Researcher: Two sequences to begin with. The target is a DUF695 domain-containing protein from Rhodocyclales, and this stretch may be only one domain of it.

Target: MKLPIPRCLIHWFGALLFFAWVPVCQAQTQSALGPWLILERNLNEQPEIVSVIRDLPSKDIQQRFPVLLKIMWGYEALPNGLPTERDLILARKLYSGLDSLVGEQGIHAMTRTGGGGRTMYYYVKEAGTLNKGIRAFFDAYPPISVKVVASKDPSWQRVREMLSAIKR

The binder is a nanobody, numbered straight along the chain, not by an antibody scheme.

Starting binder: DVQLQESGGGLVQAGGSLRLSCAASGSSVNSGMMGWWRQAPGKEREFVARIWPGDGPYLADSVKGRFTISIDSAENTLALQMNRLKPEDTAVYYCFAVIKGAYWGQGTQVTVSS

Predicted structure:
Amino acid sequence: MKLPIPRCLIHWFGALLFFAWVPVCQAQTQSALGPWLILERNLNEQPEIVSVIRDLPSKDIQQRFPVLLKIMWGYEALPNGLPTERDLILARKLYSGLDSLVGEQGIHAMTRTGGGGRTMYYYVKEAGTLNKGIRAFFDAYPPISVKVVASKDPSWQRVREMLSAIKR
Amino acid sequence: DVQLQESGGGLVQAGGSLRLSCAASGSSVNSGMMGWWRQAPGKEREFVARIWPGDGPYLADSVKGRFTISIDSAENTLALQMNRLKPEDTAVYYCFAVIKGAYWGQGTQVTVSS
């Protein structure tokens, strides 16, 4: 069956009919950094959904948030590794809470979803106190088990790599 | 700039009841997730209950049916009603909020005697 899609719409997730006409550029959220790209990739023969800021922020902003904080958790997946609609509803609550928890300490730059797992990428001023708050937040959502990994990335290389891969 | 202040702790006999309150300042209790954690001596802090406005409460299995969590928007407070208390409920109870940041209260002691 064909989807009645505007040129920018990412097509089909499972039943997928109503996203086929939404342009990627029209899927922007109210990011402080500007517009977002949302797209599907193949990773190991399965779909992966990437949401990433379209443009890197100024170097001043990058320098203020030099630590990449990856927040990772699993979900019950469909056979193709993507989440069910019920899990997507839970994920939006988790996204909202994590954005609020990080607050002015960081910037959400990318999310990757696929293979039964989700990774949120925040650039933060420092990771120290955020780890405890994140773990407490997820303790309120059993059976979710969260992994939090921090690393130095003052040039925002992880986002640059994704944007380069998309433009090929 | 959010501050949380707990109150209502104390000493109570097993089978008794207590009501804990958490006063929030600097933001509305309706602006995010709020909840209660507790820490017994020598143990790690553990989840007790959470509430997300418009989504209803969720409680840990160990306290379901005995504890109730609620928000009073007029007083800008979070409450934990604790009934049928047991000695294993003895702990410092902490208010926690995710409202443009993560914030903890200073805690209130609950002691349940046999």

Where does it sit on the target?

Modeller: Across two helical stretches and a loop. One stretch includes K93, S96, G97, S100 and L101; the other includes K132, G133, A136, F137, D139 and A140, with Y141 in the loop just after. The site is mostly greasy, with lysines towards its edges. On the binder, M33 (CDR1) and W52 (CDR2) lie against target F137, D55 (CDR2) forms a salt bridge with K93, and CDR3 runs along S100 and L101. Structures and outcomes here are all a prediction model's reasonable guesses; nothing has been measured.

Researcher: The first step makes three replacements: M33→F in CDR1, with V98→I and A102→G in CDR3. Is this variant a stronger or weaker binder than the running best, which is still the starting design?

Modeller: Stronger, by prediction, and plainly so. M33 touches target F137; F33 reaches both F137 and A140. I98 keeps V98's contacts with S100 and L101, swaps G97 for F137, and G102 eases away from L101. The R50 side chain loses its H-bond to the backbone of A140. A likely reason for the gain is the extra greasy surface at 33 and 98, though the three replacements can't be separated. All three carry forward.

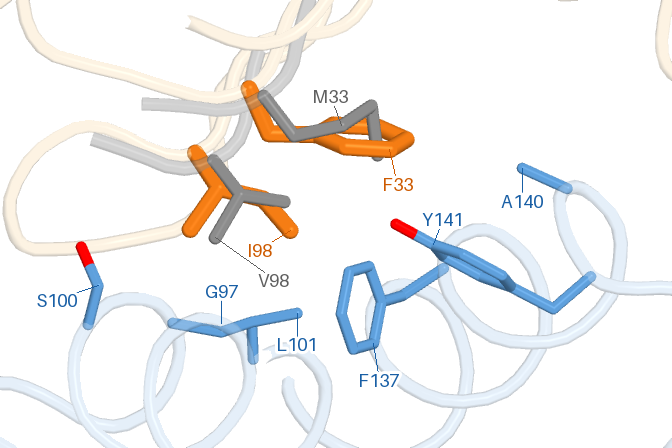
M33→F and V98→I near target residues G97, S100, L101, F137, A140 and Y141, with old side chains in gray, new ones in orange and the target in blue. These views use one predicted model apiece and draw its polar contacts as dashes; the text goes by what most predictions agree on, which may be fewer bonds.

Researcher: Next, R50→F in CDR2 and I98→N in CDR3. Would the pair tighten or loosen the grip on the target?

Modeller: Loosen it, by a wide margin in the prediction. R50 lies against target A140 and Y141, and I98 against S100, L101 and F137. With both replaced, the model finds no dependable placement, so there are no new contacts to read. Asparagine is polar, probably a poor match for the greasy side chains around 98, but R50→F may be just as much to blame. The running best stays.

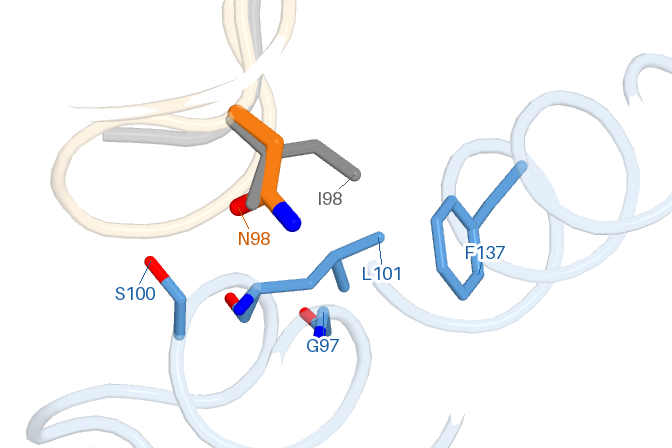
I98→N, with the variant laid onto the earlier design's pose, near target residues G97, S100, L101 and F137.

Researcher: A single replacement now, G101→T in CDR3. Gain, loss or no change?

Modeller: Loss, and a large one as predicted. G101 meets target S100 backbone to backbone through an H-bond. With threonine there, the complex is no longer placed reliably. Glycine has no side chain, so the likely problem is the bulk threonine adds where the two backbones meet. G101 is kept.

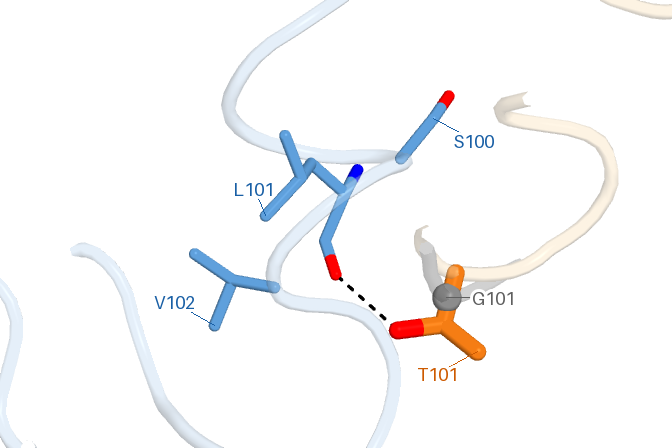
G101→T near target residues S100, L101 and V102.

Researcher: The same position with a charge: G101→D. Predict the outcome on complex formation with the target.

Modeller: Complex formation is predicted to be strongly disfavoured. The backbone H-bond between G101 and target S100 is again what is at stake, and again no trustworthy arrangement emerges. Aspartate shares with threonine the addition of a side chain, so bulk remains the simplest inference; whether the charge adds to the harm can't be told. The running best is unchanged.

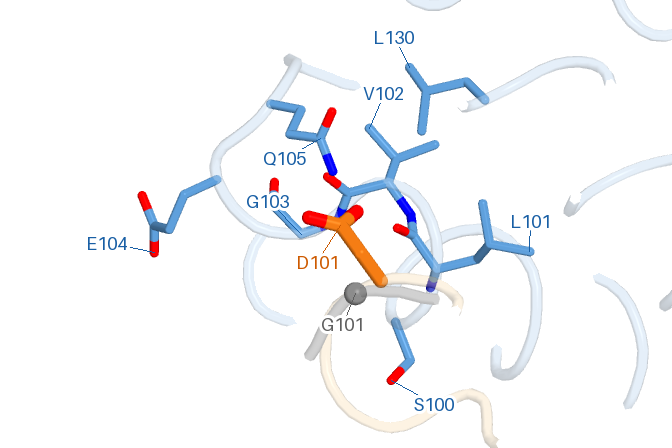
G101→D, with the variant laid onto the earlier design's pose, near target residues S100, L101, V102, G103, E104, Q105 and L130.

Researcher: Two replacements, Y58→N at the end of CDR2 and F96→W in CDR3. Does binding survive them intact?

Modeller: No, it weakens greatly in the prediction. Y58 rests on target P142, and F96 on G133 and A136. Once both change, the model can't settle the interface. Tryptophan is larger than phenylalanine and may crowd those small residues, while asparagine gives up an aromatic ring at 58. Either could be responsible, and neither is carried forward.

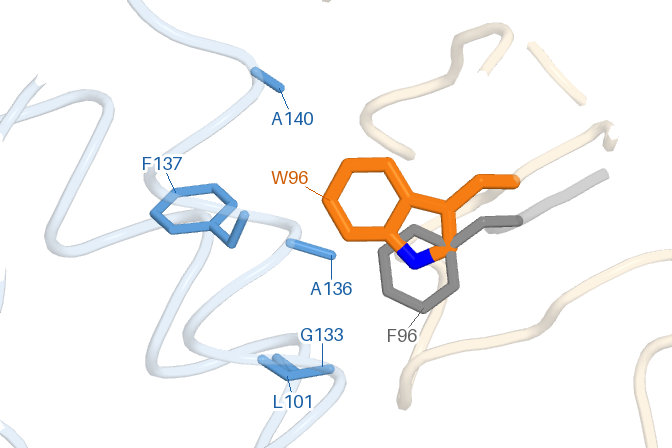
F96→W near target residues L101, G133, A136, F137 and A140.

Researcher: Back to the CDR3 glycine, with G101→P. Would this variant outcompete the running best for the target?

Modeller: No, plausibly it would lose, and the predicted drop is large. G101 still makes its backbone H-bond with target S100 in the running best. Proline lacks the backbone N–H that other residues have and brings a ring as well, so both the pairing and the space are probably compromised. The model gives no reliable complex, and glycine stays.

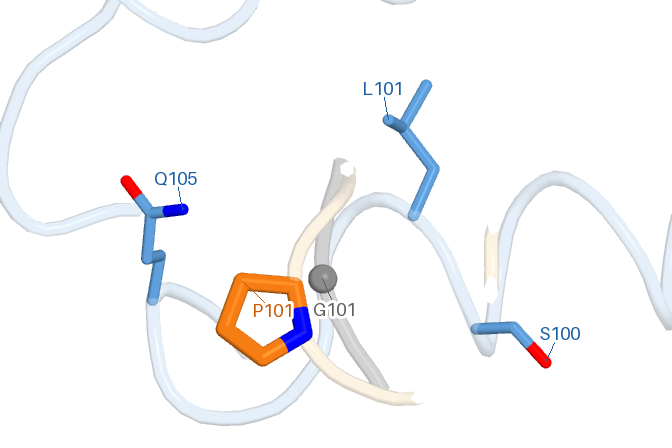
G101→P near target residues S100, L101 and Q105.

Researcher: Three at once: F33→L in CDR1, with I99→V and G101→E in CDR3. Is this variant a stronger or weaker binder than the running best?

Modeller: Weaker, and far weaker as modelled. F33 covers target F137 and A140, I99 only grazes S100, and G101 holds its backbone H-bond with S100. None of these can be traced in the variant, whose placement is unreliable. Glutamate puts another side chain at 101, where bulk already looks unwelcome, so it is the leading suspect. The step doesn't isolate it from F33→L, and nothing is kept.

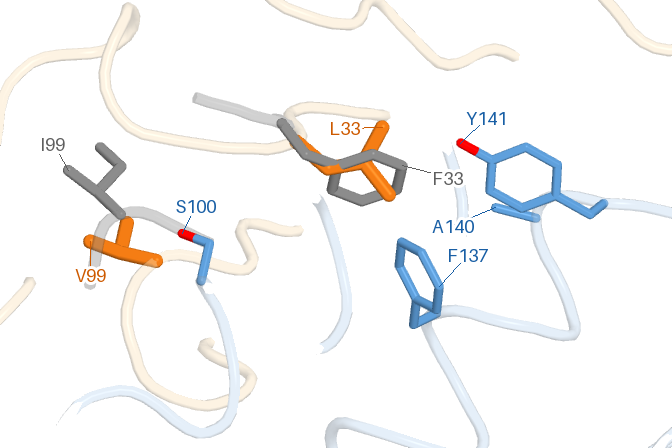
F33→L and I99→V near target residues S100, F137, A140 and Y141.

Researcher: Another trio: F33→H in CDR1, and F96→W and G102→I in CDR3. Would it tighten or loosen the grip?

Modeller: Loosen it, severely, according to the prediction. F33 sits on target F137 and A140, F96 on G133 and A136, and G102 is only just within reach of L101. The model loses the interface when all three change. Histidine is more polar than phenylalanine, which probably suits F137 and A140 less well, but the blame can't be divided. The running best stands.

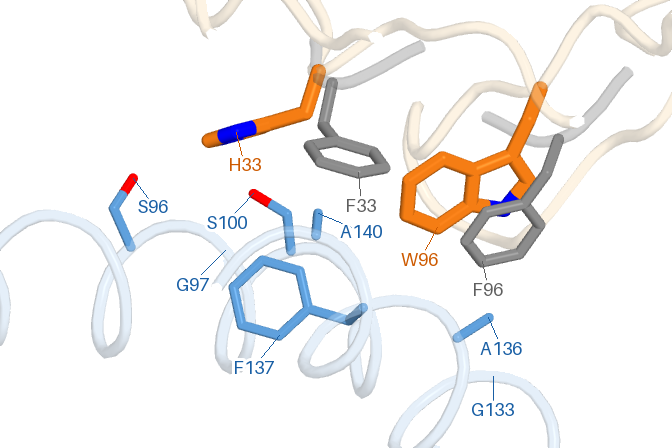
F33→H and F96→W near target residues S96, G97, S100, G133, A136, F137 and A140.

Researcher: One replacement in CDR2, G54→I, right beside D55. Gain, loss or no change?

Modeller: Gain, a plain one in the prediction. G54 has no lasting contact with the target, whereas I54 lies against K93. Isoleucine probably adds nonpolar contact along the carbon chain of that lysine, next to the salt bridge D55 makes with it. I54 joins the running best.

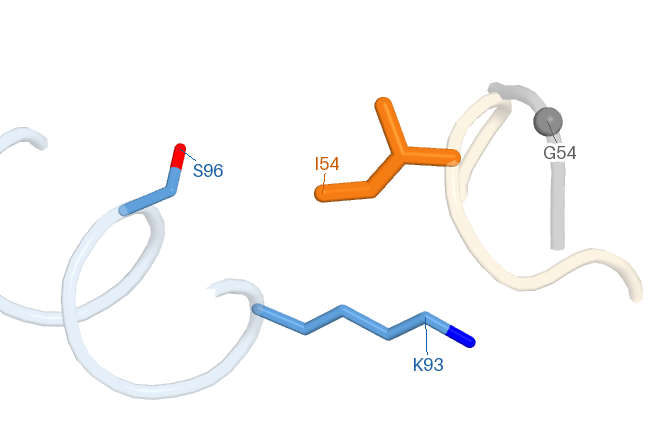
G54→I near target residues K93 and S96.

Researcher: On that new background, Y58→E in CDR2 and G101→N in CDR3. Predict the outcome on complex formation with the target.

Modeller: Complex formation is predicted to be strongly disfavoured. Y58 now touches target A140 as well as P142, and G101 keeps its backbone H-bond with S100. With both replaced, no credible arrangement comes out. Asparagine adds a side chain at 101, like every earlier replacement there; glutamate also puts a charge beside nonpolar A140 and P142. Which matters more is open, and neither is kept.

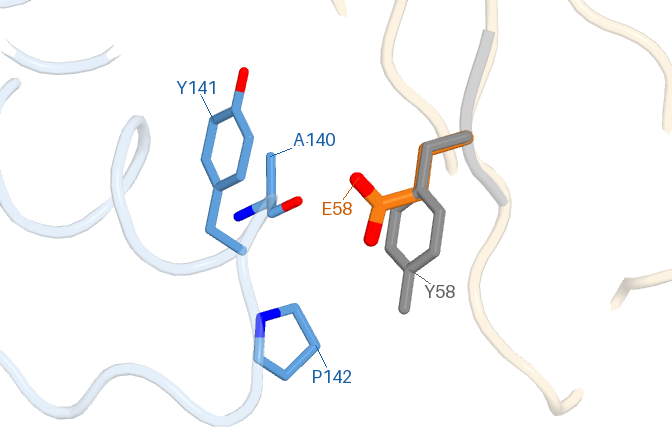
Y58→E, with the variant laid onto the earlier design's pose, near target residues A140, Y141 and P142.

Researcher: Y58 again, alone this time: Y58→M. Does binding survive intact?

Modeller: Yes, intact: the prediction puts it about level with the running best. M58 touches the same target residues as Y58, A140 and P142. Methionine is flexible and nonpolar, so it can plausibly stand in for the tyrosine ring here. With no advantage shown, the running best keeps Y58.

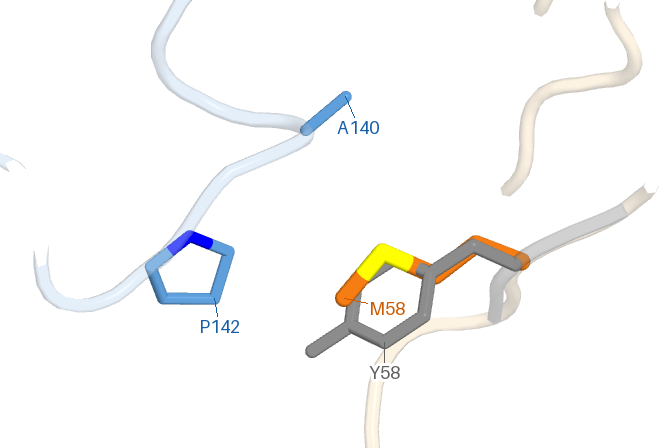
Y58→M near target residues A140 and P142.

Researcher: Three in CDR2: W52→L, D55→N and Y58→I. Would this variant outcompete the running best?

Modeller: No, plausibly it would lose, and heavily. W52 spans target K93, G97 and F137. D55 has a salt bridge with K93 and an H-bond to Y141, and Y58 touches A140 and P142. The model can't place the variant dependably. Asparagine has no charge to offer K93, which probably hurts, but the smaller leucine at 52 may too. All three are dropped.

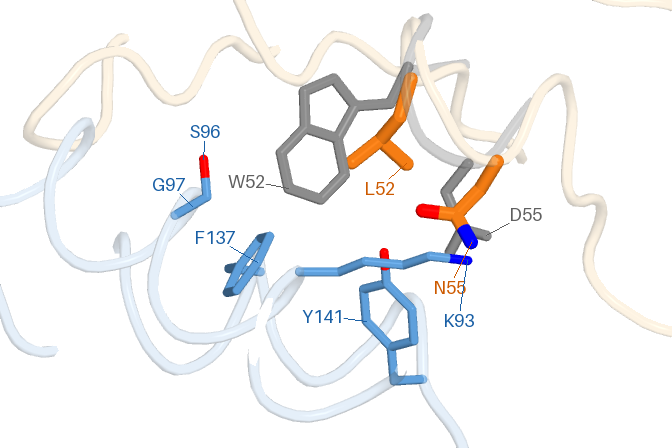
W52→L and D55→N, with the variant laid onto the earlier design's pose, near target residues K93, S96, G97, F137 and Y141.

Researcher: F33→M in CDR1, P57→T in CDR2 and G102→F in CDR3. Is this variant a stronger or weaker binder than the running best?

Modeller: Weaker, by a large predicted margin, though this time the contacts can be read. M33 keeps target F137 but loses A140. F102 gains L101, G133 and A136, while F96 lets go of G133 and W104 of K132. P57 and T57 both stay clear of the target. One inference is that F102 displaces neighbours rather than simply adding contact. The step doesn't isolate it, and the running best remains.

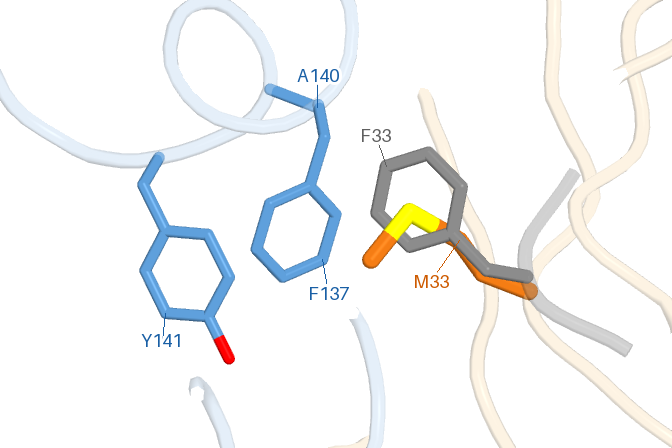
F33→M near target residues F137, A140 and Y141.

Researcher: R50→I and D55→W in CDR2, plus G101→T in CDR3. Would these tighten or loosen the grip?

Modeller: Loosen it, drastically in the prediction. R50 lies on target A140, D55 bridges to K93 and H-bonds to Y141, and G101 pairs with the S100 backbone. The variant has no reliable interface. G101→T is predicted to be very damaging by itself, so it could account for the result; losing the negative charge at 55 probably doesn't help. No change is carried forward.

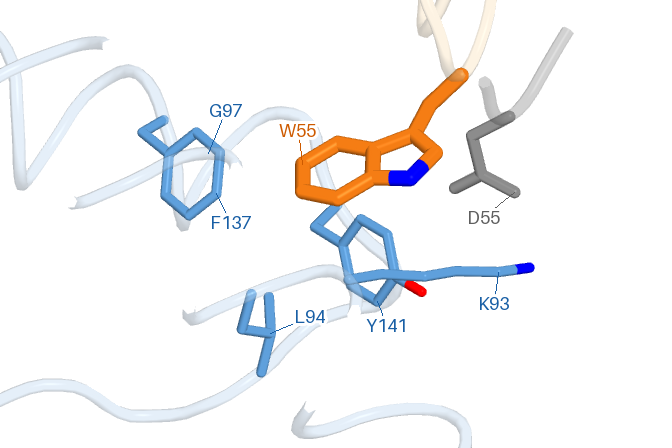
D55→W near target residues K93, L94, G97, F137 and Y141.

Researcher: V29→F and F33→M in CDR1, with P57→T in CDR2. Gain, loss or no change?

Modeller: Loss, a plain one as predicted. M33 again holds target F137 but not A140. Neither position 29 nor 57 touches the target before or after. Elsewhere, I54 comes off K93, Y58 comes off A140, and the backbone H-bond from K100 to S100 disappears. Methionine lacks phenylalanine's aromatic ring, a possible reason, but V29→F and P57→T could be acting indirectly. The running best holds.

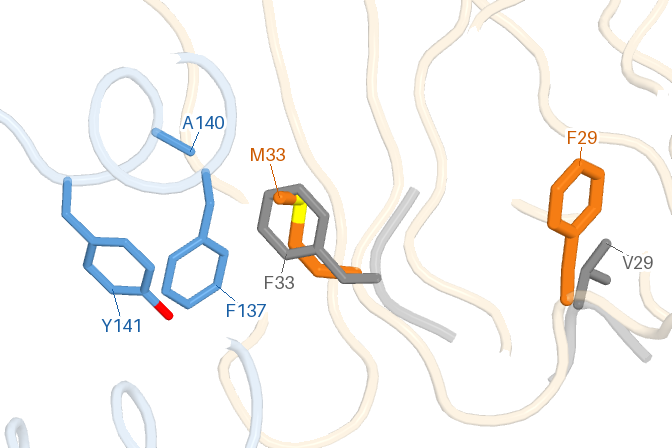
V29→F and F33→M near target residues F137, A140 and Y141.

Researcher: A single CDR1 replacement, M34→V. Predict the outcome on complex formation.

Modeller: It is predicted to leave complex formation essentially unaffected. Neither M34 nor V34 contacts the target. R50 picks up an H-bond to target Y141 while W37 loses touch with D139, and the two may roughly offset each other. The running best keeps M34.

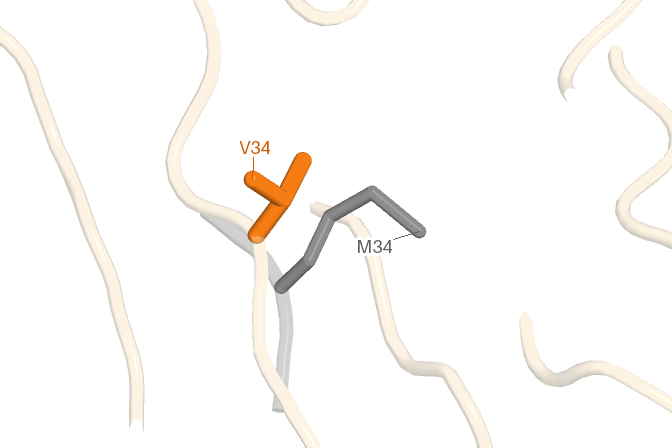
M34→V in the binder, where no target residue is close enough to be drawn.

Researcher: P57→T and Y58→M together, neighbours in CDR2. Does binding survive intact?

Modeller: Yes, and it improves plainly in the prediction. The contacts don't really explain why: residue 57 stays off the target, and M58 only brushes A140, where Y58 also touched P142. R50 gains an H-bond to Y141, but the same gain came with M34→V and no improvement. Y58→M alone looked neutral, so the benefit may need T57, which hasn't been tried alone. Both replacements join the running best.

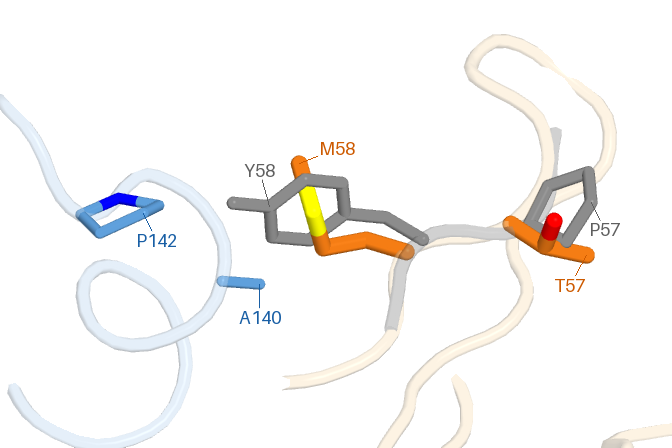
P57→T and Y58→M near target residues A140 and P142.

Researcher: Last, W52→E and D55→Q in CDR2, with K100→A in CDR3. Would this variant outcompete the running best?

Modeller: No, plausibly it would lose by a wide margin. W52 covers target K93, G97, F137 and Y141, and D55 supplies the salt bridge to K93. K100 H-bonds to S100 through its backbone, which alanine also has, so that loss isn't an obvious cause. The model finds no reliable complex. Putting a charged glutamate in place of a broad aromatic at 52 probably hurts, as may neutral glutamine at 55, but they aren't separated.

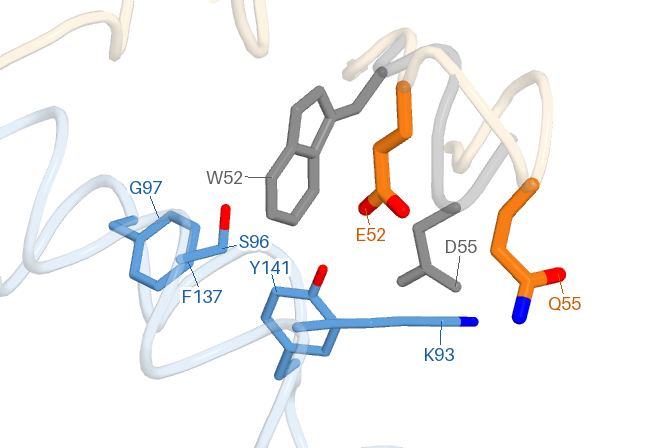
W52→E and D55→Q, with the variant laid onto the earlier design's pose, near target residues K93, S96, G97, F137 and Y141.

Researcher: So which design finishes as the overall best?

Modeller: The one carrying F33, I54, T57, M58, I98 and G102, predicted to be far better than the start.

Final binder: DVQLQESGGGLVQAGGSLRLSCAASGSSVNSGFMGWWRQAPGKEREFVARIWPIDGTMLADSVKGRFTISIDSAENTLALQMNRLKPEDTAVYYCFAIIKGGYWGQGTQVTVSS

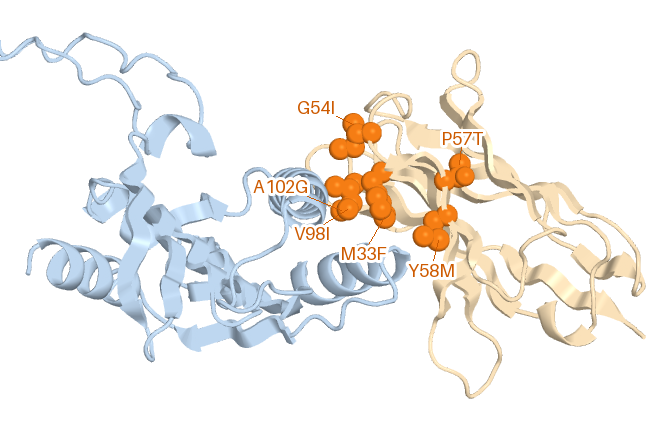
The whole final complex, with the target in pale blue, the binder in pale orange and the side chains that differ from the start as orange spheres.

Researcher: What does this target want from a binder?

Modeller: The predictions favour a greasy centre, a negative charge at one edge and a bare backbone in CDR3. Around target F137 and A140, keep phenylalanine at 33; leucine, histidine and methionine all appear in losing variants, though always in company. Keep W52 broad and aromatic over K93, G97 and F137, and a branched nonpolar residue at 98 against S100, L101 and F137.

For K93, keep aspartate at 55, since every variant with a neutral residue there fares far worse, again with other changes present. Isoleucine at 54 adds to that corner, and this is one of the clearer lessons because it was tried alone.

Position 101 gives the firmest warning: leave it as glycine beside S100. Threonine, aspartate and proline each fail alone in the predictions, and glutamate and asparagine fail in combinations. F96 is best left as it is near G133 and A136, since tryptophan appears only in losing variants. R50 also looks worth keeping, with the same doubt about its companions.

Position 58 tolerates methionine, and pairing it with T57 is favoured for reasons the contacts leave unclear. Avoid polar replacements in the greasy centre and added bulk at 101, and be wary of filling 102 with a large side chain: both attempts lose, though neither tests it alone.